Researcher: The target is ASF90_15205, a UPF0225 protein from Pseudomonadota, or possibly one domain of it. Its sequence is: MANSASTDPCPCGRPADYARCCGLYHAGAAAPDAETLMRSRYSAYVRRDVDYLLASWHPSTRPAELSLDEGGRTTWLGLTIQRASVTGEDTAEVVFLARYRIGGGSAVRMTEHSRFVREDGRWHYLDAR

The binder is a nanobody, numbered sequentially along its chain, and it starts as: QVKLEESGGGLVQAGGSLRLSCAASGSIRNIDKMGWFRQAPGKEREFVADIRSGGMVTYYADSVKGRFTIYRDNYKNTVYLQMNSLKPEDTAVYYCNAKGRRSGYDYWGQGTQVTVSS

A model of the two together, with the target as the first chain:
């Protein structure tokens, strides 16, 4: 029987299955730019992949621990990248909108203006401005 | 200058739910995290939960894990605390708190009473 993994759309919103999209970065590939890193981090939130979120966080701003959705009540509704810009040789910024719902509540919107830095060939999330 | 306005407190039976809201205004770009503390009569104010301004980072006191959920709507500059499976020991005044990014100053709301009857 064929493996049905190809029917698993990537949460990040790009038109590809997870395994051929953010799954590559979750498995170790370096994201080629800050937008791709941001999309991979969104997918990690959806999948509750704490290890990836911490590993992709710049060490200078990385939280000591991260708890994700311990009650299982968060439903992610989508990601829109509003702007991505290179700000230096190894720096970039991404403005995004993520939508989610807690329990049966109304959708809420999270916008963030995120900064990213590249070190040793790999992009990392730095912080929100 | 940050101003915090709480709402959503009240009286509820044990096992019930309430949602607290805290709307922030003013110099909100300087806020590192927002959250909730509570103070029961005769006790010290204690941490309940907070959410950092970036990365959806949340922390909870052990006594509320699995029952309370903190989340944020950035368009409304509002942080919510969804409180489920409430117990009489959750009875307290709940205060919204915001911590400044560089100054270390705390900003506090006026508080909203939550009373859980048995």
């Amino acid at each position: 029987m064929a493996n049905s993994a190809s029917t698993d759309p990537c949460p990040c919103g790009r038109p590809a299955d997870y395994a051929r999209c953010c799954g590559l970065y979750h498995a170790g590939a370096a994201a080629p730019d800050a937008e791709t890193l941001m999309r991979s981090r969104y997918s990690a939130y959806v999948r509750r992949d704490v290890d990836y979120l911490l590993a992709s966080w710049h060490p200078s701003t990385r939280p000591a621990e991260l708890s994700l959705d311990e009650g299982g009540r968060t439903t992610w509704l989508g990601l829109t990248i509003q702007r991505a810009s290179v700000t230096g040789e190894d720096t970039a910024e991404v403005v995004f909108l993520a939508r989610y719902r807690i329990g049966g509540g109304s959708a809420v919107r999270m916008t963030e203006h995120s900064r990213f830095v590249r070190e040793d060939g790999r992009w990392h999330y730095l912080d929100a401005r | 200058q940050v101003k915090l306005e709480e709402s959503g407190g009240g009286l509820v039976q044990a096992g019930g739910s309430l949602r607290l809201s805290c709307a922030a205004s003013g110099s909100i770009r300087n806020i590192d995290k927002m959250g909730w503390f509570r103070q029961a009569p005769g006790k010290e104010r204690e941490f309940v939960a907070d959410i950092r301004s970036g990365g959806m980072v949340t922390y909870y006191a052990d006594s509320v894990k699995g029952r309370f959920t903190i989340y944020r709507d950035n368009y409304k500059n509002t942080v919510y605390l969804q409180m489920n499976s409430l117990k009489p020991e959750d009875t307290a005044v709940y205060y919204c708190n915001a911590k400044g990014r560089r100054s270390g100053y705390d900003y506090w709301g006026q508080g909203t009473q939550v009373t859980v009857s048995s």

Where is the site?

Modeller: It spans helix, strands and loops. Every structure and binding effect here is computed, not measured. In CDR2, the binder's G55 hydrogen-bonds through its backbone to the target's Y45, E112 and Y125, while M56 rests against the target's Y45, W76, Y100 and M110. Framework residues 69 and 71 to 75 lie along the target's Y100, I102, V108, R109 and T111. Each mutant is compared with the reference, the best design so far.

Researcher: I need a binder at least as good as the reference. Does G to P at position 55, with M to R at 56 and R to Y at 101, clear that bar?

Modeller: No, it is predicted to fall far short, with no reliable placement on the target. Proline lacks glycine's backbone NH, and arginine brings charge to a largely nonpolar patch. Either could hurt. The binder's R101, in CDR3, only grazes the target's A128.

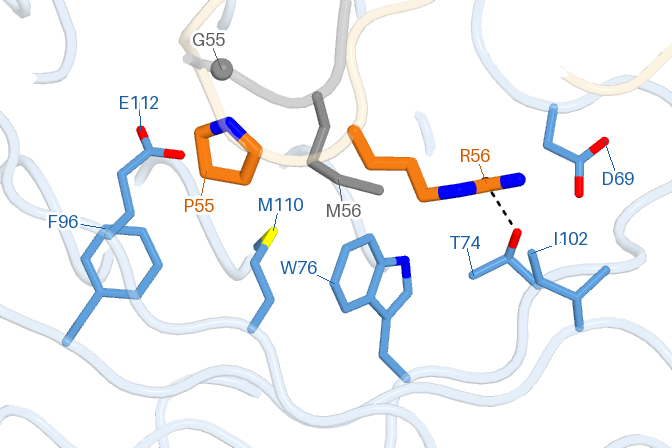
M to R at 56 and G to P at 55 near target W76, M110 and E112, with old side chains gray, new ones orange and target residues blue. The close-ups each come from a single predicted structure, whose polar contacts are dashed; a bond that most other predictions lack is treated as absent in the text.

Researcher: Any binding benefit from S to I at position 53, M to L at 56 and T to D at 58?

Modeller: None. The set is a large predicted liability, and the pose is uncertain. The binder's S53 and T58 make only glancing contact. Branched leucine may fit against the target's W76 and M110 less well than flexible methionine, but its effect isn't isolated.

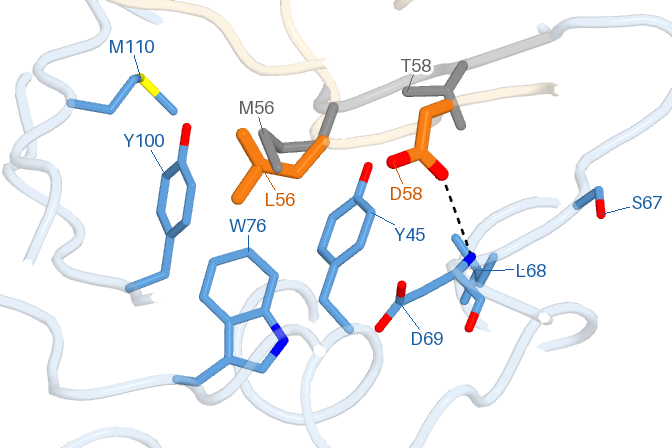
M to L at 56 and T to D at 58, with target Y45, S67, W76 and M110.

Researcher: With R to S at position 52, G to R at 54 and G to Y at 55, is binding tightened or loosened?

Modeller: Greatly loosened, by the look of the prediction, which settles on no arrangement. The binder's R52 has no steady contact to lose. Two bulky side chains replacing glycines may crowd the target around E112 and Y125.

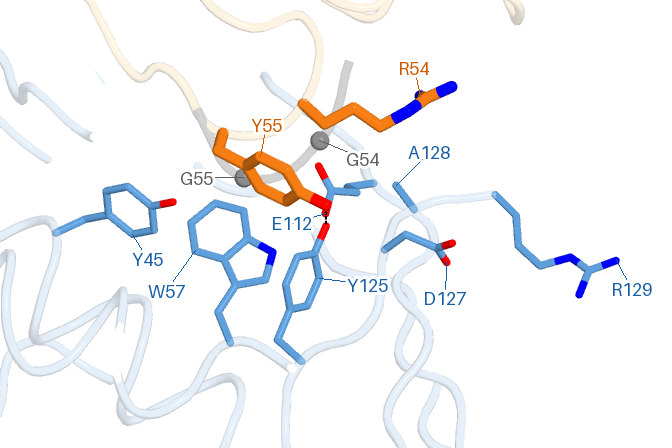
G to Y at 55 and G to R at 54, with target Y45, E112 and Y125.

Researcher: Is binding impaired by S to T at position 53, G to V at 54 and R to T at 101?

Modeller: Yes, severely, in the prediction, and no dependable complex emerges. All three original residues merely brush the target, so lost contacts explain little. Threonine and valine branch close to the backbone and may strain the CDR2 turn.

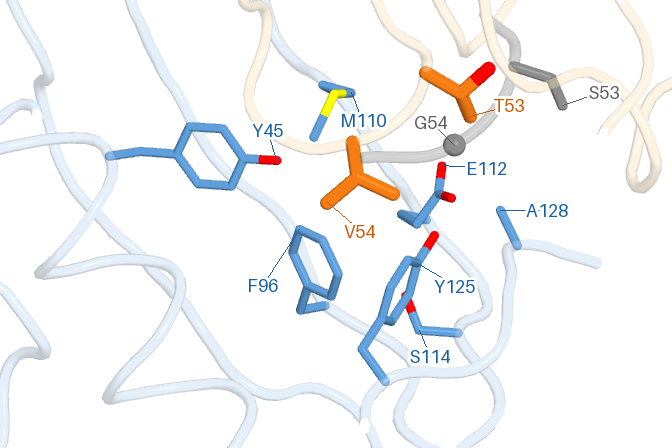
G to V at 54 and S to T at 53, with target E112, Y125 and A128.

Researcher: Does G to L at position 55, with T to A at 58, at least match the reference?

Modeller: No, it falls short in the model, and its placement is unclear. Leucine's side chain offers no hydrogen bonds where the binder's G55 meets polar groups on the target's Y45, E112 and Y125. Alanine also removes a hydroxyl from a residue skimming the target's S67.

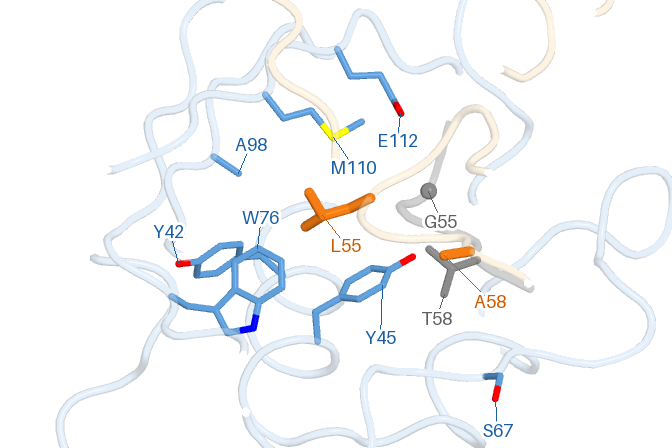
G to L at 55 and T to A at 58, with target Y45, S67 and E112.

Researcher: Is anything gained from G to R at position 55 and Y to D at 59?

Modeller: Nothing. They are a heavy predicted liability, leaving no trustworthy pose. The binder's Y59 lies against the target's E65 and hydrogen-bonds to its backbone. Aspartate is shorter and may be repelled there, while arginine may be too long for position 55.

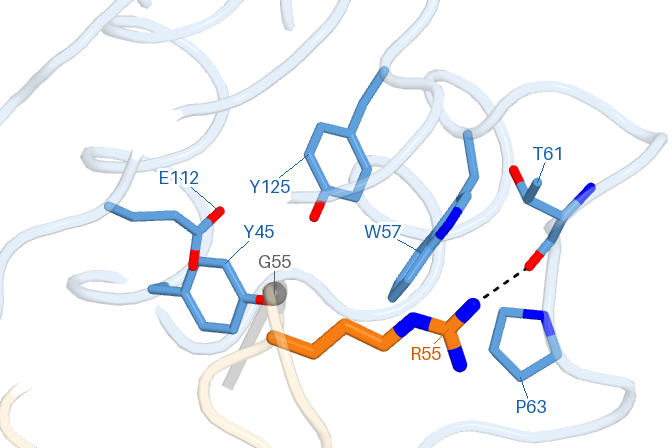
G to R at 55, with target Y45, E112 and Y125.

Researcher: Do S to G at position 53, G to P at 54 and G to P at 100 tighten or loosen binding?

Modeller: They loosen it, going by the prediction, and the docking is unresolved. The binder's G100 has no steady target contact, and the other two have very little. Prolines may force CDR2 and CDR3 out of shapes that glycine allows.

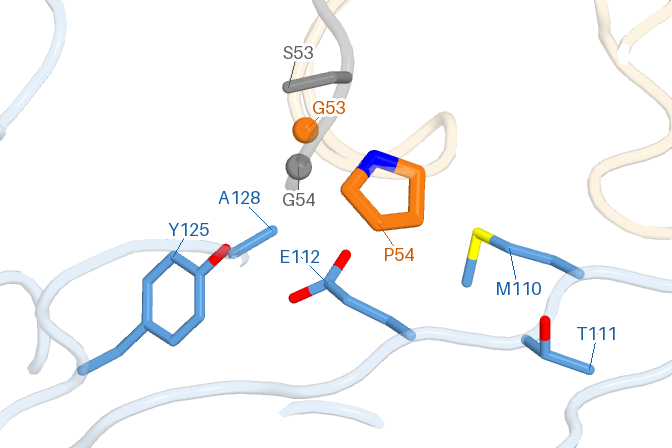
G to P at 54 and S to G at 53, overlaid on the reference pose beside target E112, Y125 and A128.

Researcher: Does binding suffer from G to S at position 54 and T to N at 58?

Modeller: Yes, it is predicted to suffer badly, with no convincing pose. Both are modest changes at lightly touching positions, and the contacts don't explain the loss.

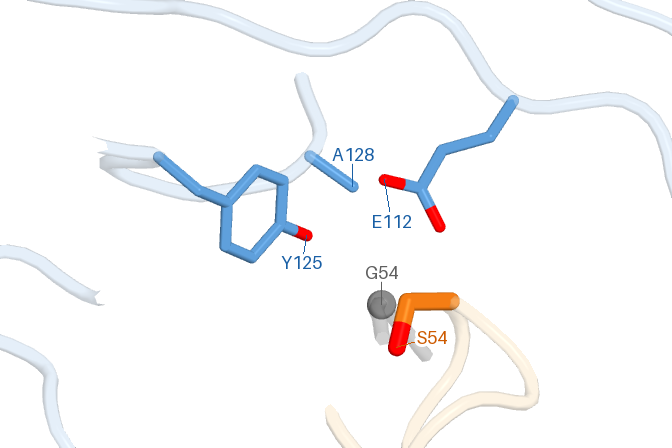
G to S at 54, overlaid on the reference pose beside target E112, Y125 and A128.

Researcher: Does R to G at position 52, with G to E at 55 and M to F at 56, clear the bar?

Modeller: Yes, and it is predicted to surpass it. The binder's E55 forms a salt bridge with the target's R41, hydrogen-bonds to Y45, leans on Y45 and Y125, and keeps a backbone hydrogen bond to E112. F56 retains methionine's partners and adds the target's F96 and A98, suggesting that a ring fills this hydrophobic pocket better. The binder's N74 now nestles against the target's T111, while position 52 still makes no steady contact. The credit can't be divided, and all three substitutions enter the reference.

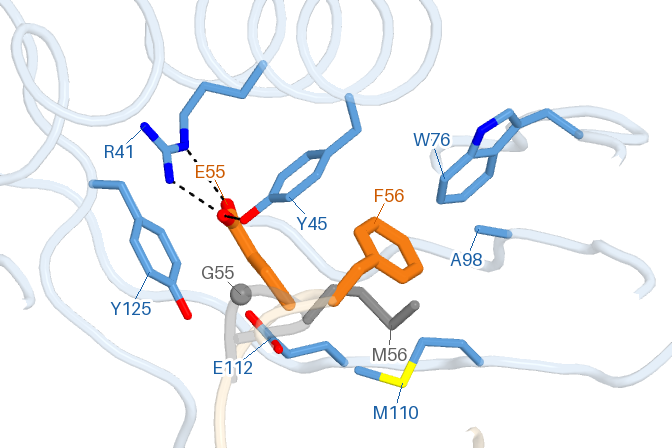
M to F at 56 and G to E at 55, with target R41, Y45, W76 and A98.

Researcher: Any benefit from E to I at position 55, F to G at 56 and T to F at 58?

Modeller: None. The predicted cost is large, and the binder finds no definite position. Isoleucine cannot pair with the target's R41, and glycine leaves no side chain for the pocket, which a ring at 58 apparently cannot offset.

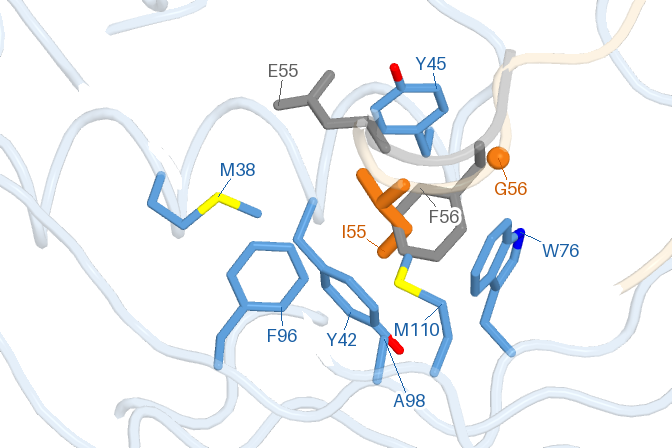
E to I at 55 and F to G at 56, with target Y45, W76 and F96.

Researcher: With S to K at position 53 and E to I at 55, is binding tighter or looser?

Modeller: Much looser, as modelled. The binder's K53 rests on the target's A128. I55 hydrogen-bonds through its backbone to the target's Y45 and presses against Y45, F96 and M110, but the salt bridge is gone. The binder's F56 loses the target's F96, A98 and M110, so isoleucine may be competing with its neighbour for the pocket.

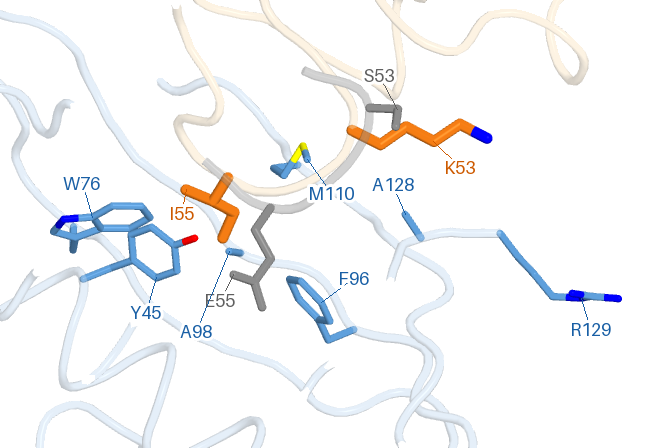
E to I at 55 and S to K at 53, with target Y45, F96, M110 and A128.

Researcher: Is binding impaired by D to L at position 32, E to G at 55 and F to M at 56?

Modeller: Yes, strongly, according to the prediction, and the pose is in doubt. Restoring the starting residues at 55 and 56 removes both the carboxylate and the ring. The binder's D32, in CDR1, has no steady target contact.

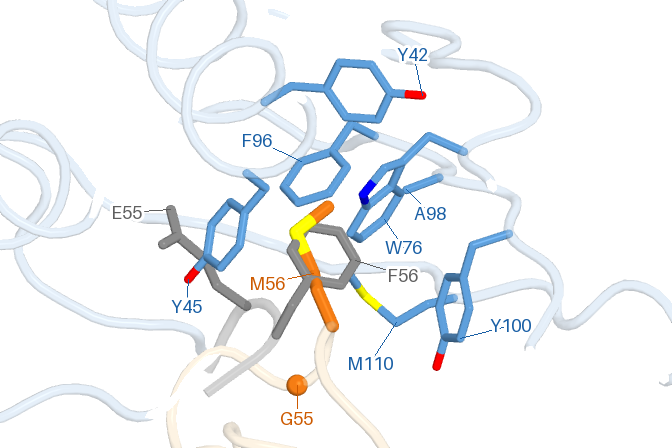
F to M at 56 and E to G at 55, with target Y45, W76 and F96.

Researcher: Does G to Y at position 54, with F to L at 56 and Y to R at 59, measure up to the reference?

Modeller: No, it is expected to fall far short, and no clear complex forms. Leucine offers the pocket less surface, tyrosine may crowd the target's Y125, and arginine replaces the ring lying on the target's E65. Any could contribute.

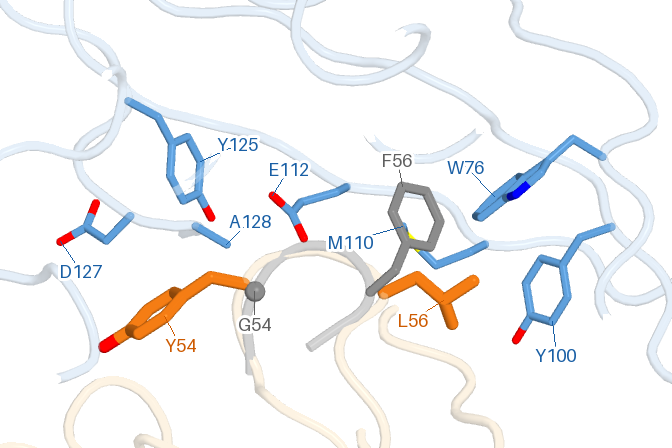
F to L at 56 and G to Y at 54, with target W76, M110 and Y125.

Researcher: Is there a benefit from R to S at position 29, E to G at 55 and F to M at 56?

Modeller: No, a large predicted penalty, without a reliable pose. The binder's R29 has no lasting target contact. The same double reversion now fares badly alongside two different CDR1 substitutions, which suggests that E55 and F56 matter, at least as a pair.

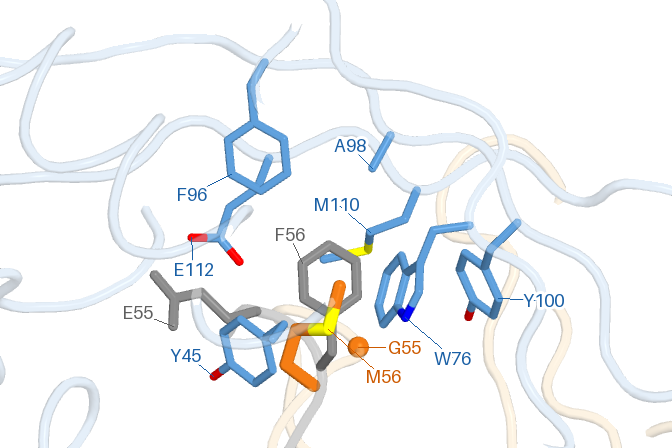
F to M at 56 and E to G at 55, overlaid on the reference pose beside target Y45, W76 and F96.

Researcher: With G to S at position 54 and F to W at 56, is binding tightened or loosened?

Modeller: Tightened, by the look of the model, so both join the reference. Where glycine only brushes the target, S54 sits against Y125 and hydrogen-bonds to the backbone of A128. W56 meets the same pocket residues as phenylalanine, perhaps filling the space more fully. The binder's V57 picks up contact with the target's P63, while N74 loses its packing against T111. Serine at 54 also appears in an earlier, much poorer mutant, so its value may depend on its neighbours.

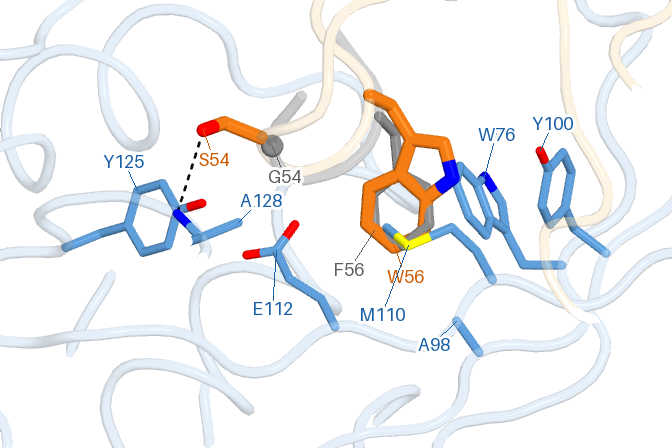
F to W at 56 and G to S at 54, with target W76, Y100, Y125 and A128.

Researcher: Is binding impaired by S to E at position 53, E to D at 55 and Y to V at 59?

Modeller: Yes, sharply, in the prediction, and the placement is uncertain. Aspartate may be too short to reach the target's R41. The binder's E55 already lies near the target's like-charged E112, and glutamate at 53 could add repulsion. Valine also removes the ring resting on the target's E65.

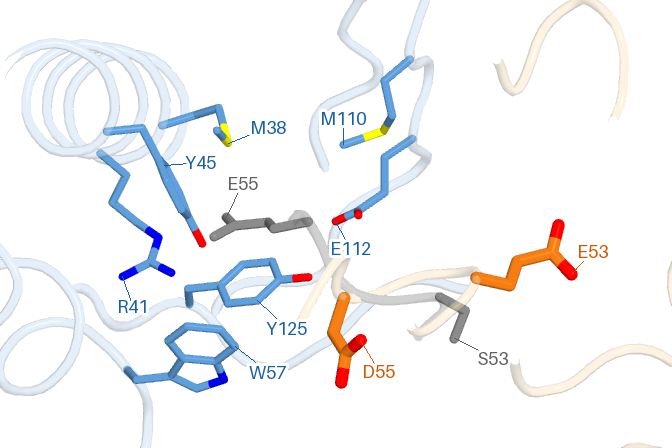
E to D at 55 and S to E at 53, overlaid on the reference pose beside target R41, Y45 and E112.

Researcher: Which design is best overall?

Modeller: The one carrying G52, S54, E55 and W56. Its predicted binding is far better than the start's, and its interface is modelled with confidence: QVKLEESGGGLVQAGGSLRLSCAASGSIRNIDKMGWFRQAPGKEREFVADIGSSEWVTYYADSVKGRFTIYRDNYKNTVYLQMNSLKPEDTAVYYCNAKGRRSGYDYWGQGTQVTVSS

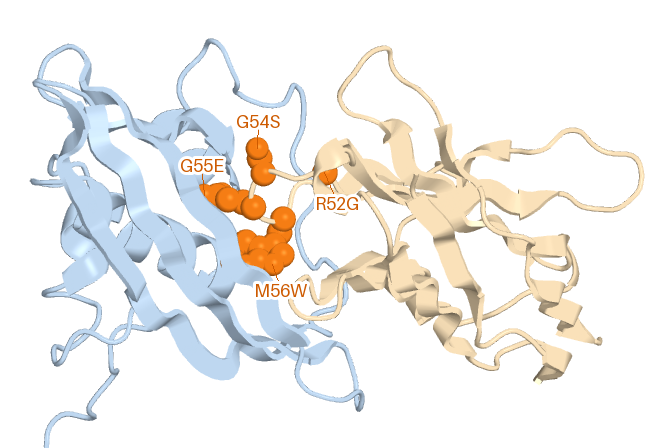
The final complex, with the target pale blue, the binder pale orange and side chains that differ from the start as orange spheres.

Researcher: What does this target want from a binder?

Modeller: The predictions favor glutamate at 55, reaching the target's R41 and Y45, and a large aromatic at 56 for the pocket of Y45, W76, F96, A98, Y100 and M110. Alongside those, they favor a small polar residue at 54. The best design also keeps V57, Y59 and the framework contacts at 69 and 71 to 75, though only 59 is varied among these.

They disfavor bulk or proline at 54, hydrophobic or basic residues at 55, smaller side chains at 56, and replacing S53, T58 or Y59. Every mutant combines substitutions, so these preferences are inferences from groups of changes.